# Designing a minibinder against a DUF1203 domain-containing protein

This site on a DUF1203 domain-containing protein poses a problem of mixed chemistry. Its strands place aliphatic side chains among arginines, a threonine and a glutamate, along with glycines that leave the backbone uncovered, while the surrounding loops present tyrosines. A binder has to cover the nonpolar surface while compensating any polar groups that it takes out of water.

The target sequence is: MTTTFTPRPIAPDTLKRLRHTDDAGRPCVPFTDPEGGDPLRCCLRPARQGERIALVSYAPLRRWAAETGADPGAYDEQGPVFIHADLCEGPAPAPAEYPYVRPGALRTFRRYDAGGNIVGGRLLEVPEDTTAAFDEALTEAFADPRVALVHVRAVEYGCFHFEVRRPA

The starting design, a 72-residue helical minibinder, is: FKKFRGFKFNKELFGKVSPEKIEKIRKIIRRLSNLSPEEVEILVGLVIHHIPFVEFLTDEDIEKIVKVYLEA

In silico complex, binder last:
């Protein structure tokens, strides 16, 4: 069984830029991940032990707005994400589960309209059947015709995990 | 929580949350902690900063979020 919605990684052209200069204007500083487990936004999986990764500032709503012509205003933000330092294969096709799932964790689903305004949101305490719960939360979000984009985030420090766009 | 004492808030986001919701957040924090009034206001700001859609959340949801920040 695959996920009903498509979690989106950071786009390849954006990754090229982030590997040089991040969204805060800072240089990318790669390092080897000695333990693994860091959530990689280029491929939507945890890093393996020994992979070359970097922690970069990334502005997901700003990047989406640049593509769509939206103006998010005060909702624009940037924050730390891990990426591979080197080219990677990207996310697996037709994934069986959403990225970075962990039963018992808290996740938020921020709902944005086409203009980049927040129009809703939900908290999920992730159950054991994680895929069904995320499918249900995203179905609920897109039942509102105003919603163009959902950001999924951790609660701790508000870390961005991935985005889902309204299906065509 | 205590590592956020120097945190500065986005005032524009505060204007998007009702005074009633802000007071509910304060009450939840006071019930779950022994924070000073100044620390309560810092944690309110943190919640709104990280959860700008808090207006749409239930008191139970906010309680779960506050517990995470109190443990951090």
């Amino acid at each position: 069984m695959t996920t009903t919605f498509t979690p989106r990684p950071i786009a390849p052209d954006t990754l090229k830029r982030l590997r040089h200069t991040d969204d805060a204007g800072r240089p990318c500083v790669p390092f080897t991940d000695p333990e693994g487990g860091d959530p990689l936004r280029c491929c939507l999986r945890p890093a393996r032990q020994g992979e070359r990764i970097a922690l970069v500032s990334y502005a997901p709503l700003r990047r989406w707005a640049a593509e769509t012509g939206a103006d998010p205003g005060a909702y624009d933000e940037q924050g730390p994400v891990f990426i591979h330092a080197d080219l990677c294969e990207g996310p697996a096709p037709a994934p069986a589960e959403y990225p970075y799932v962990r039963p018992g964790a808290l996740r938020t689903f921020r709902r944005y309209d086409a203009g980049g305004n927040i129009v809703g949101g939900r908290l999920l305490e992730v159950p054991e059947d994680t895929t069904a719960a995320f499918d249900e939360a995203l179905t609920e979000a897109f039942a509102d015709p105003r919603v163009a984009l959902v950001h999924v985030r951790a609660v701790e420090y508000g870390c961005f995990h991935f985005e889902v766009r309204r299906p065509a | 929580f205590k590592k956020f004492r120097g945190f500065k808030f986005n005032k524009e986001l505060f204007g998007k949350v009702s005074p009633e919701k802000i007071e509910k957040i304060r009450k939840i924090i006071r019930r779950l902690s022994n924070l000073s009034p100044e620390e309560v206001e810092i944690l309110v700001g943190l919640v709104i900063h990280h959860i700008p859609f808090v207006e749409f959340l239930t008191d139970e949801d906010i309680e779960k979020i506050v517990k995470v920040y109190l443990e951090a």

All structures and outcomes here are computed, so each verdict on binding describes the quality of a predicted interface that no experiment has checked.

In the starting model, the binder's helix 1 rests on target Ala74 and Tyr75, and binder Lys3 and His50 meet target Tyr157. Helix 4 lies across the strands carrying target Thr108, Arg110, Gly120 and Gly121, while helix 5 covers target Leu123 and Val155. Each step alters the current lead, meaning the best design so far, and its changes are kept only if they improve on it.

1. L13F, in helix 1, scores level with the starting design. Binder Leu13 lies against target Tyr75, and phenylalanine does the same. The aromatic ring finds no new partner, so leucine stays.

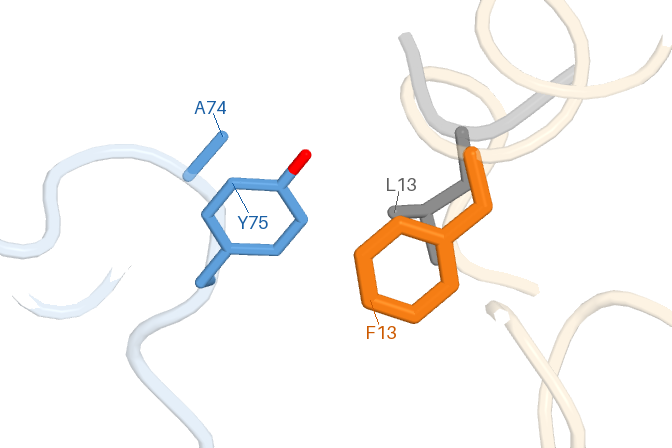
L13F is shown beside target Ala74 and Tyr75, with the old side chain gray, the new one orange and the target's residues blue. Only one of the repeated predictions is pictured each time, with dashes for its possible hydrogen bonds; only those that persist from model to model count as bonds in the text.

2. F53Y with F56L, both in helix 4, is far inferior by the score. In the current lead, binder Phe53 spreads over target Thr108, Arg110 and Gly120 through Arg122, while binder Phe56 covers target Val119 and Gly120. The variant cannot be placed reliably on the target. The added hydroxyl or the lost ring may disturb the fit over these strands, but the pair does not reveal which.

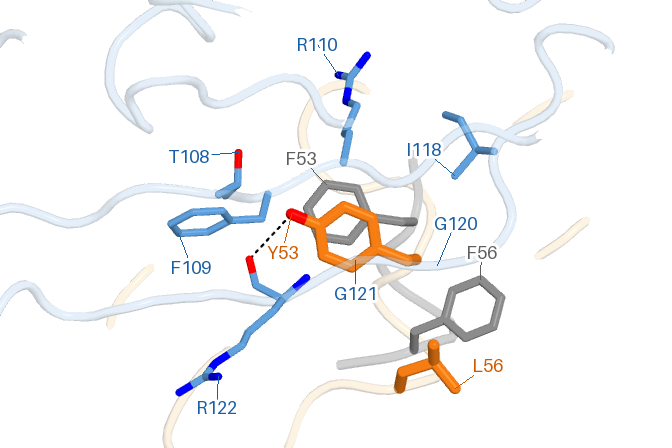
F53Y and F56L appear with target residues including Thr108, Arg110, Gly120 and Gly121.

3. H49Y with F56Y is predicted to be neutral and is not kept. Binder His49, in helix 3, has no lasting target contact, and tyrosine there only grazes target Gln78. Binder Tyr56 covers target Val119 and Gly120 as phenylalanine does. Nearby, binder His50 loses its packing and hydrogen bond with target Tyr157, at no evident net cost.

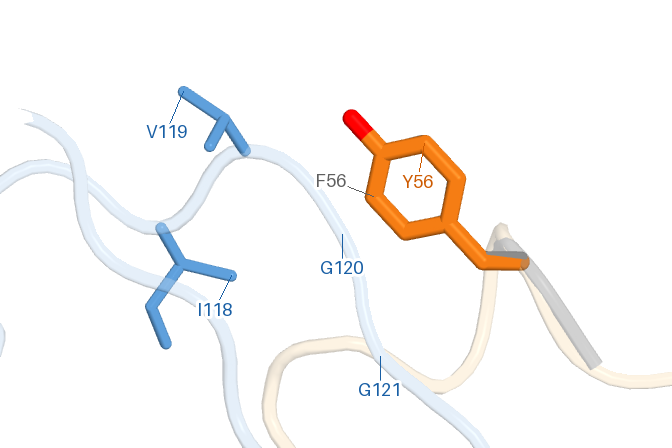
F56Y is drawn against target Ile118, Val119, Gly120 and Gly121.

4. H50L with F56Y is expected to give a stronger binder and becomes the current lead. Binder Leu50, in helix 3, keeps the hydrogen bond from its own backbone to target Arg110 and still leans on target Tyr157. It gives up histidine's hydrogen bond to the Tyr157 backbone and its contact with target Gly158. Binder Tyr56 keeps the same partners, and binder Leu13 now reaches target Ala74. A nonpolar side chain may suit the Tyr157 ring, but neither change can take sole credit.

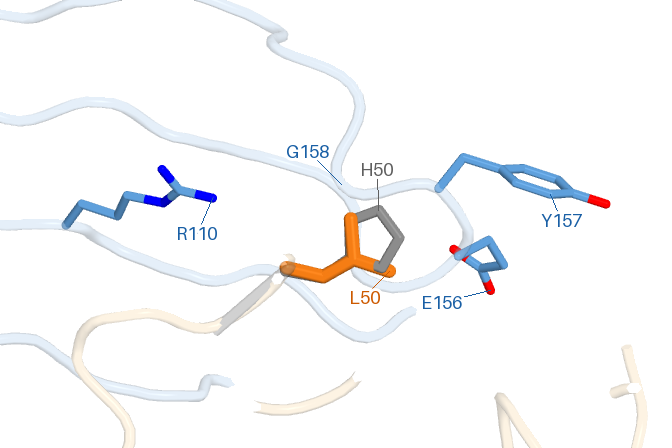
H50L is shown with target Arg110, Glu156, Tyr157 and Gly158.

5. A72L, at the binder's C-terminus, scores about the same as the current lead. Alanine makes no consistent contact, whereas leucine reaches target Glu156 and Tyr157. Packing from a potentially mobile chain end may be worth little, and the change is set aside.

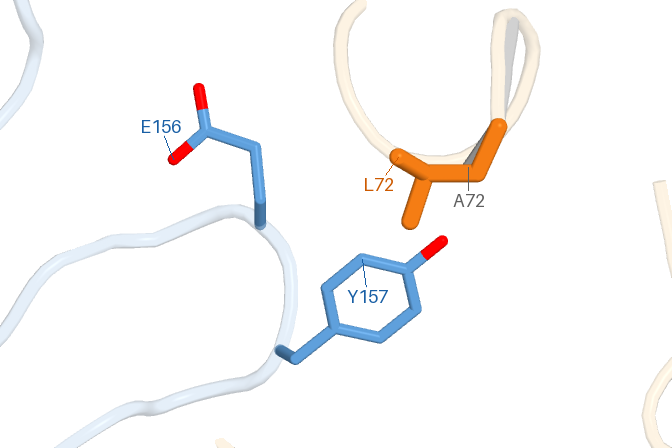
A72L appears beside target Glu156 and Tyr157.

6. F53E is superior by the score and is carried forward. The phenylalanine in helix 4 lies over target Thr108, Arg110, Gly121 and Arg122. Glutamate still touches Arg110 and Gly121, but it also forms a hydrogen bond with Thr108 and a salt bridge with Arg110. The likely lesson is that a hydroxyl and a positively charged guanidinium are better served by a complementary carboxylate than by broad nonpolar cover.

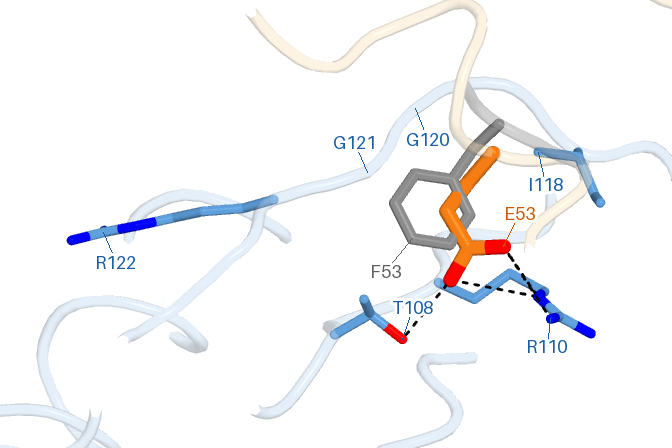
F53E is shown among target residues including Thr108, Arg110, Gly121 and Arg122.

7. E53F with Y56F, which restores the original helix 4 rings, scores below the current lead. Binder Phe53 contacts target Thr108, Arg110 and Gly121 but offers neither the hydrogen bond nor the salt bridge. Binder Phe56 keeps target Val119 and Gly120 while losing Ile118. The missing carboxylate is a plausible cause, in line with step 6, although this pair does not isolate it.

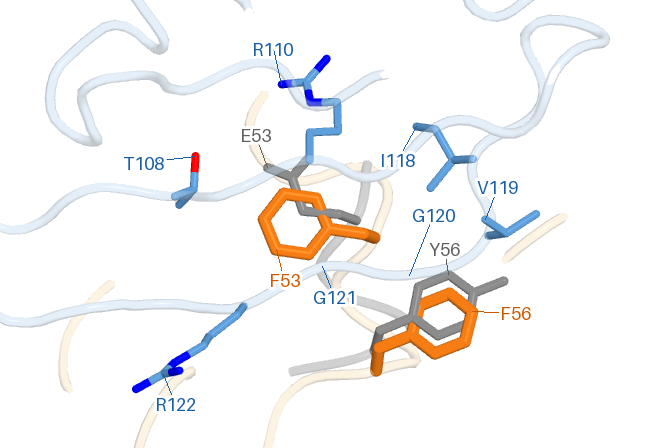
E53F and Y56F are drawn with target Thr108, Arg110 and Ile118 through Arg122.

8. E53L with Y56D is predicted to be strongly deleterious. No trustworthy complex emerges, so the new contacts are unknown. Leucine cannot reproduce glutamate's polar bonds to target Thr108 and Arg110, and aspartate would bring a charge to where a ring covers target Ile118, Val119 and Gly120. Either could be costly.

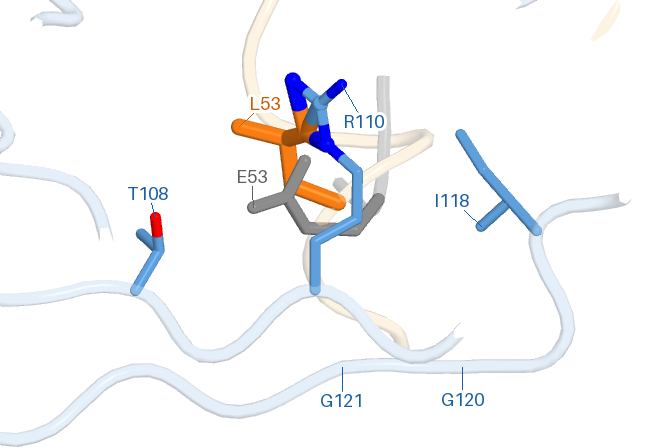
E53L appears with target Thr108, Arg110, Ile118, Gly120 and Gly121.

9. K3F with Y56V is expected to make a weaker binder. Binder Lys3, in the N-terminal loop, lies along target Tyr157 and hydrogen-bonds to it, whereas phenylalanine hardly reaches it. Binder Val56 sits over target Gly120 and Gly121, leaving Ile118 and Val119, and binder Lys64 loses contact with target Leu106. Both changes give something up, so the blame cannot be divided.

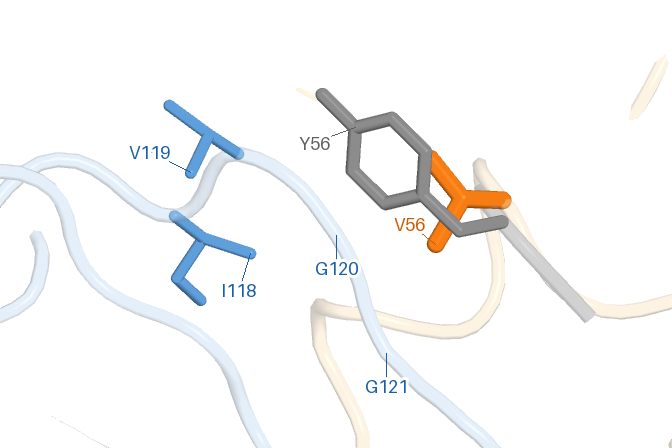
Y56V is shown against target Ile118 through Gly121.

10. P52A with D61L scores far below the current lead. Binder Pro52, in helix 4, fits against target Arg110 and Ile118, and binder Asp61, in helix 5, touches target Leu123. The variant's placement is too uncertain to describe. Alanine removes proline's ring and its restraint on the backbone, which may matter, but the leucine could equally be responsible.

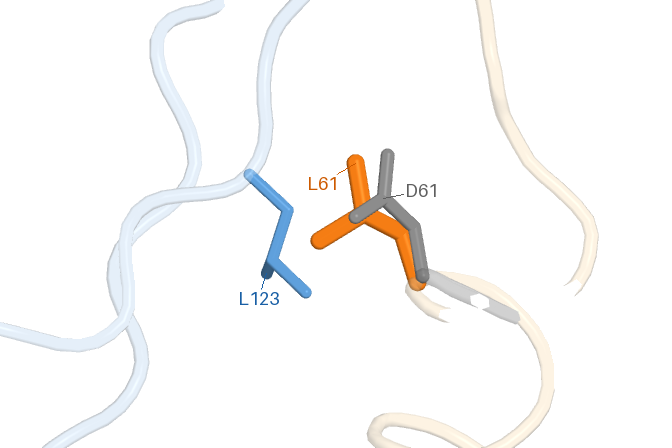
D61L is shown near target Leu123, with the variant laid onto the earlier design's pose.

11. E53Y alone is far inferior by the score. Tyrosine still hydrogen-bonds to target Thr108 and lies against Thr108, Arg110 and Gly121, but the salt bridge is gone. A hydrogen bond to Thr108 therefore appears insufficient. The lost charge probably contributes, and since the phenylalanine variant in step 7 suffers less, the longer ring-and-hydroxyl side chain may also fit poorly.

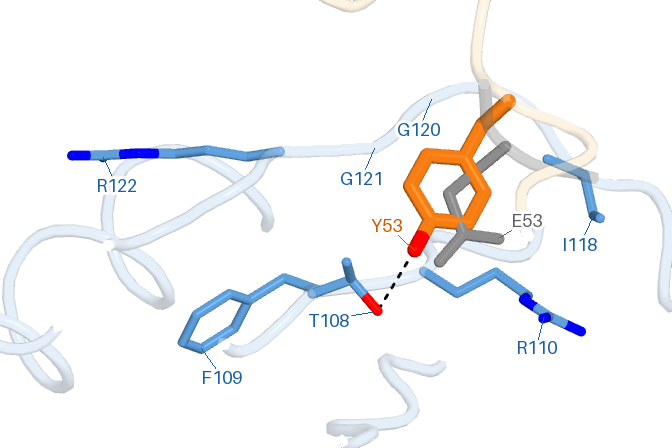
E53Y is drawn among target residues including Thr108, Arg110 and Gly121.

12. Y56F alone is predicted to be neutral, so Tyr56 stays. Both rings cover target Ile118, Val119 and Gly120, which suggests that the hydroxyl is dispensable. A flat ring can approach a strand closely where glycine offers no side chain. This result also points to E53F as the main source of the loss in step 7.

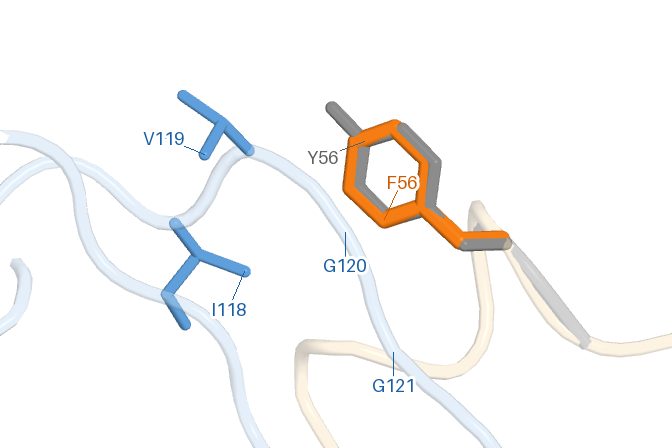
Y56F appears over target Ile118, Val119, Gly120 and Gly121.

13. L50H with Y56F scores on a par with the current lead and is not adopted. Binder His50 regains its hydrogen bond to the backbone of target Tyr157 and retains the main-chain bond to target Arg110, while the contacts of binder position 56 are unchanged. This pair undoes step 4 without an evident penalty, so the earlier benefit may depend on the surrounding sequence, which now includes Glu53.

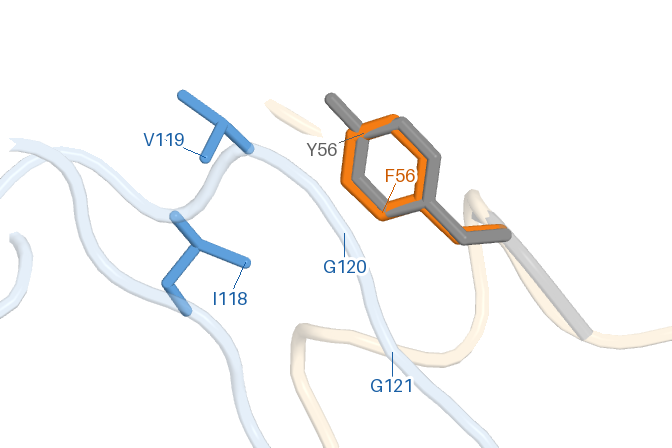
The Y56F change of this pair is shown with target Ile118 through Gly121.

14. K16F with I51W is inferior by the score. In helix 1, binder Phe16 touches target Tyr75 as lysine does. In the loop before helix 4, binder Ile51 contacts target Val155, and tryptophan extends this to Thr108, Arg153 and Gly158. Meanwhile, binder Ile65 loses its packing against target Leu123, and binder Tyr69 loses its packing against target Val155. The bulky indole may gain its contacts by displacing helix 5, though an effect of K16F cannot be excluded.

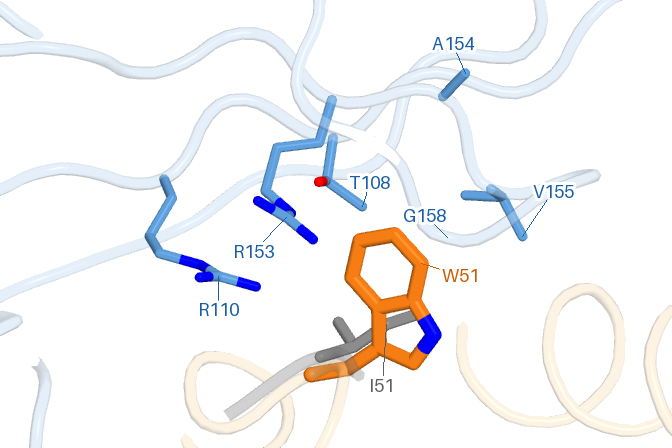
I51W is shown among target residues including Thr108, Arg153, Val155 and Gly158.

15. Y69F, in helix 5, leaves the score essentially unchanged. Phenylalanine stays against target Val155 but loses tyrosine's hydrogen bond to that residue's backbone and its contact with target Glu156. A hydrogen bond can bring little net gain when it merely replaces bonds to water, which may be the case here. Tyr69 is retained.

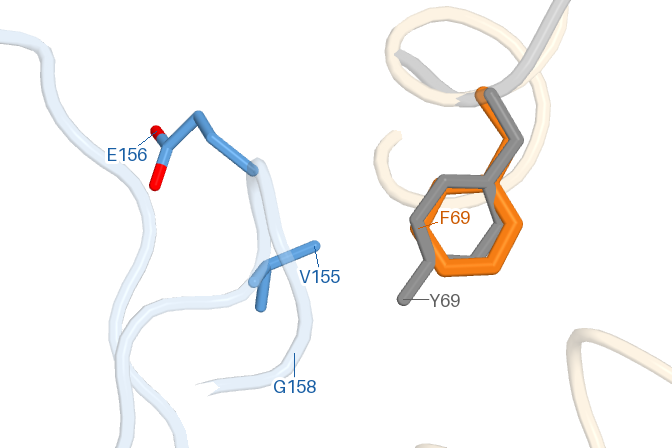
Y69F appears beside target Val155, Glu156 and Gly158.

16. E53Y with K64H is expected to yield a much weaker binder, and it has no dependable modelled position on the target. In the current lead, binder Glu53 pairs with target Arg110, while binder Lys64, in helix 5, pairs with target Glu125 and lies along Leu106 and Leu123. Tyrosine and a mostly neutral histidine are poor substitutes for these charges. Because E53Y is very damaging alone, the step says little about K64H.

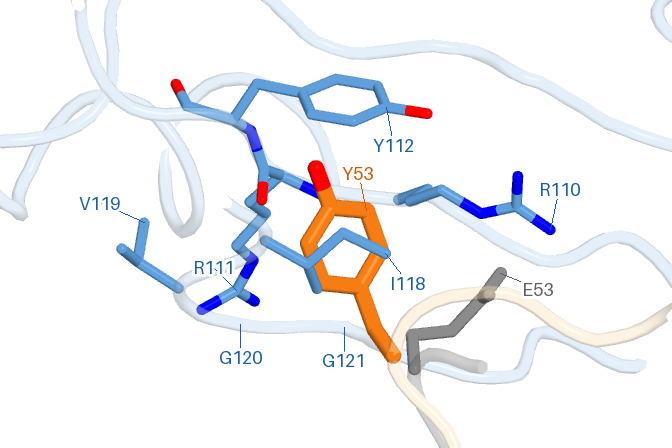
E53Y is shown near target residues including Arg110, Ile118 and Gly121, with the variant superposed on the earlier design's pose.

17. V17I with A72L is predicted to be beneficial, and both changes are kept. Binder position 17, in a loop, has no persistent target contact with either side chain. Binder Leu72 reaches target Tyr157, which alanine does not, while binder Ile65 loses contact with target Leu123. A72L is neutral in the earlier sequence of step 5 and V17I has no separate test, so the contacts do not settle where the gain comes from.

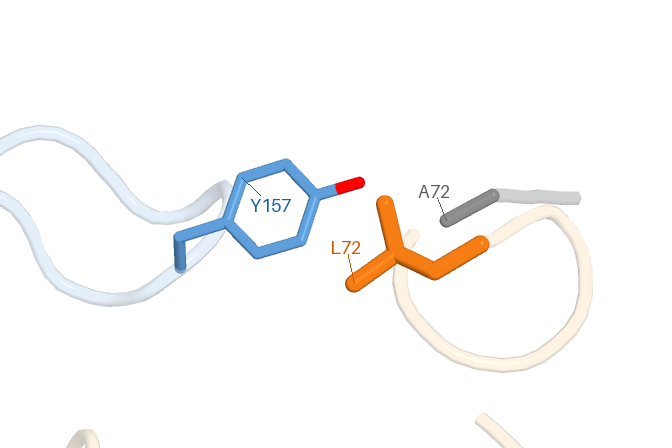
A72L is drawn next to target Tyr157.

18. D61L alone scores far below the current lead. Leucine touches target Leu123 just as aspartate does, and binder Leu57 gains contact with it too, while binder Leu50 loses its packing against target Tyr157. These modest shifts do not readily explain so large a drop. The result does suggest that D61L could account for step 10, leaving the importance of binder Pro52 unresolved.

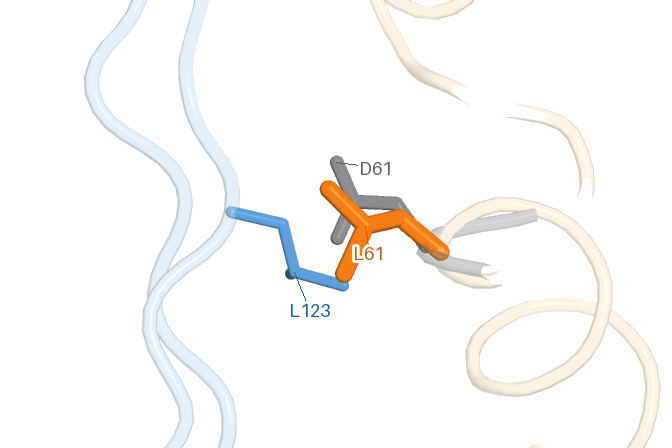
D61L appears beside target Leu123.

The best design overall is the lead from step 17, which carries V17I, H50L, F53E, F56Y and A72L. It scores far above the starting design, and its interface is predicted with confidence.

Its sequence is: FKKFRGFKFNKELFGKISPEKIEKIRKIIRRLSNLSPEEVEILVGLVIHLIPEVEYLTDEDIEKIVKVYLEL

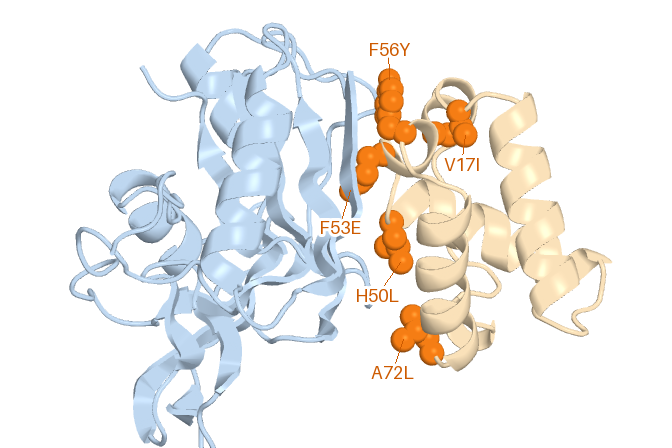
The whole final complex is shown with the target pale blue, the binder pale orange and the side chains that differ from the start as orange spheres.

What the predictions favor most clearly is a helix 4 that combines charge pairing with aromatic cover. Binder position 53 does best with glutamate, which engages target Thr108 and Arg110. Phenylalanine is poorer there, and tyrosine much poorer. Binder position 56 accepts tyrosine or phenylalanine over target Ile118, Val119 and Gly120. Variants with leucine, valine or aspartate there all score lower, though each also carries another change.

Around this core, binder position 50 bonds to target Arg110 through its backbone and accepts leucine or histidine, while binder Pro52 and Lys3 meet target Ile118 and Tyr157, respectively. Along helix 5, the favored design keeps Asp61 beside target Leu123, Lys64 paired with target Glu125, and Ile65, Val68 and an aromatic residue at 69 around target Val155. Of these helix 5 residues, only Asp61 has its importance supported by an isolated change. Binder Ile17 and Leu72 are favored as a pair.

The predictions argue against trading the binder's acidic residues for larger, less polar ones, specifically tyrosine at 53 and leucine at 61, and more tentatively against tryptophan at 51. On this target, extra nonpolar contact is an unreliable guide to predicted binding, and a side chain that answers the polar groups beneath it can do better than one that simply covers them.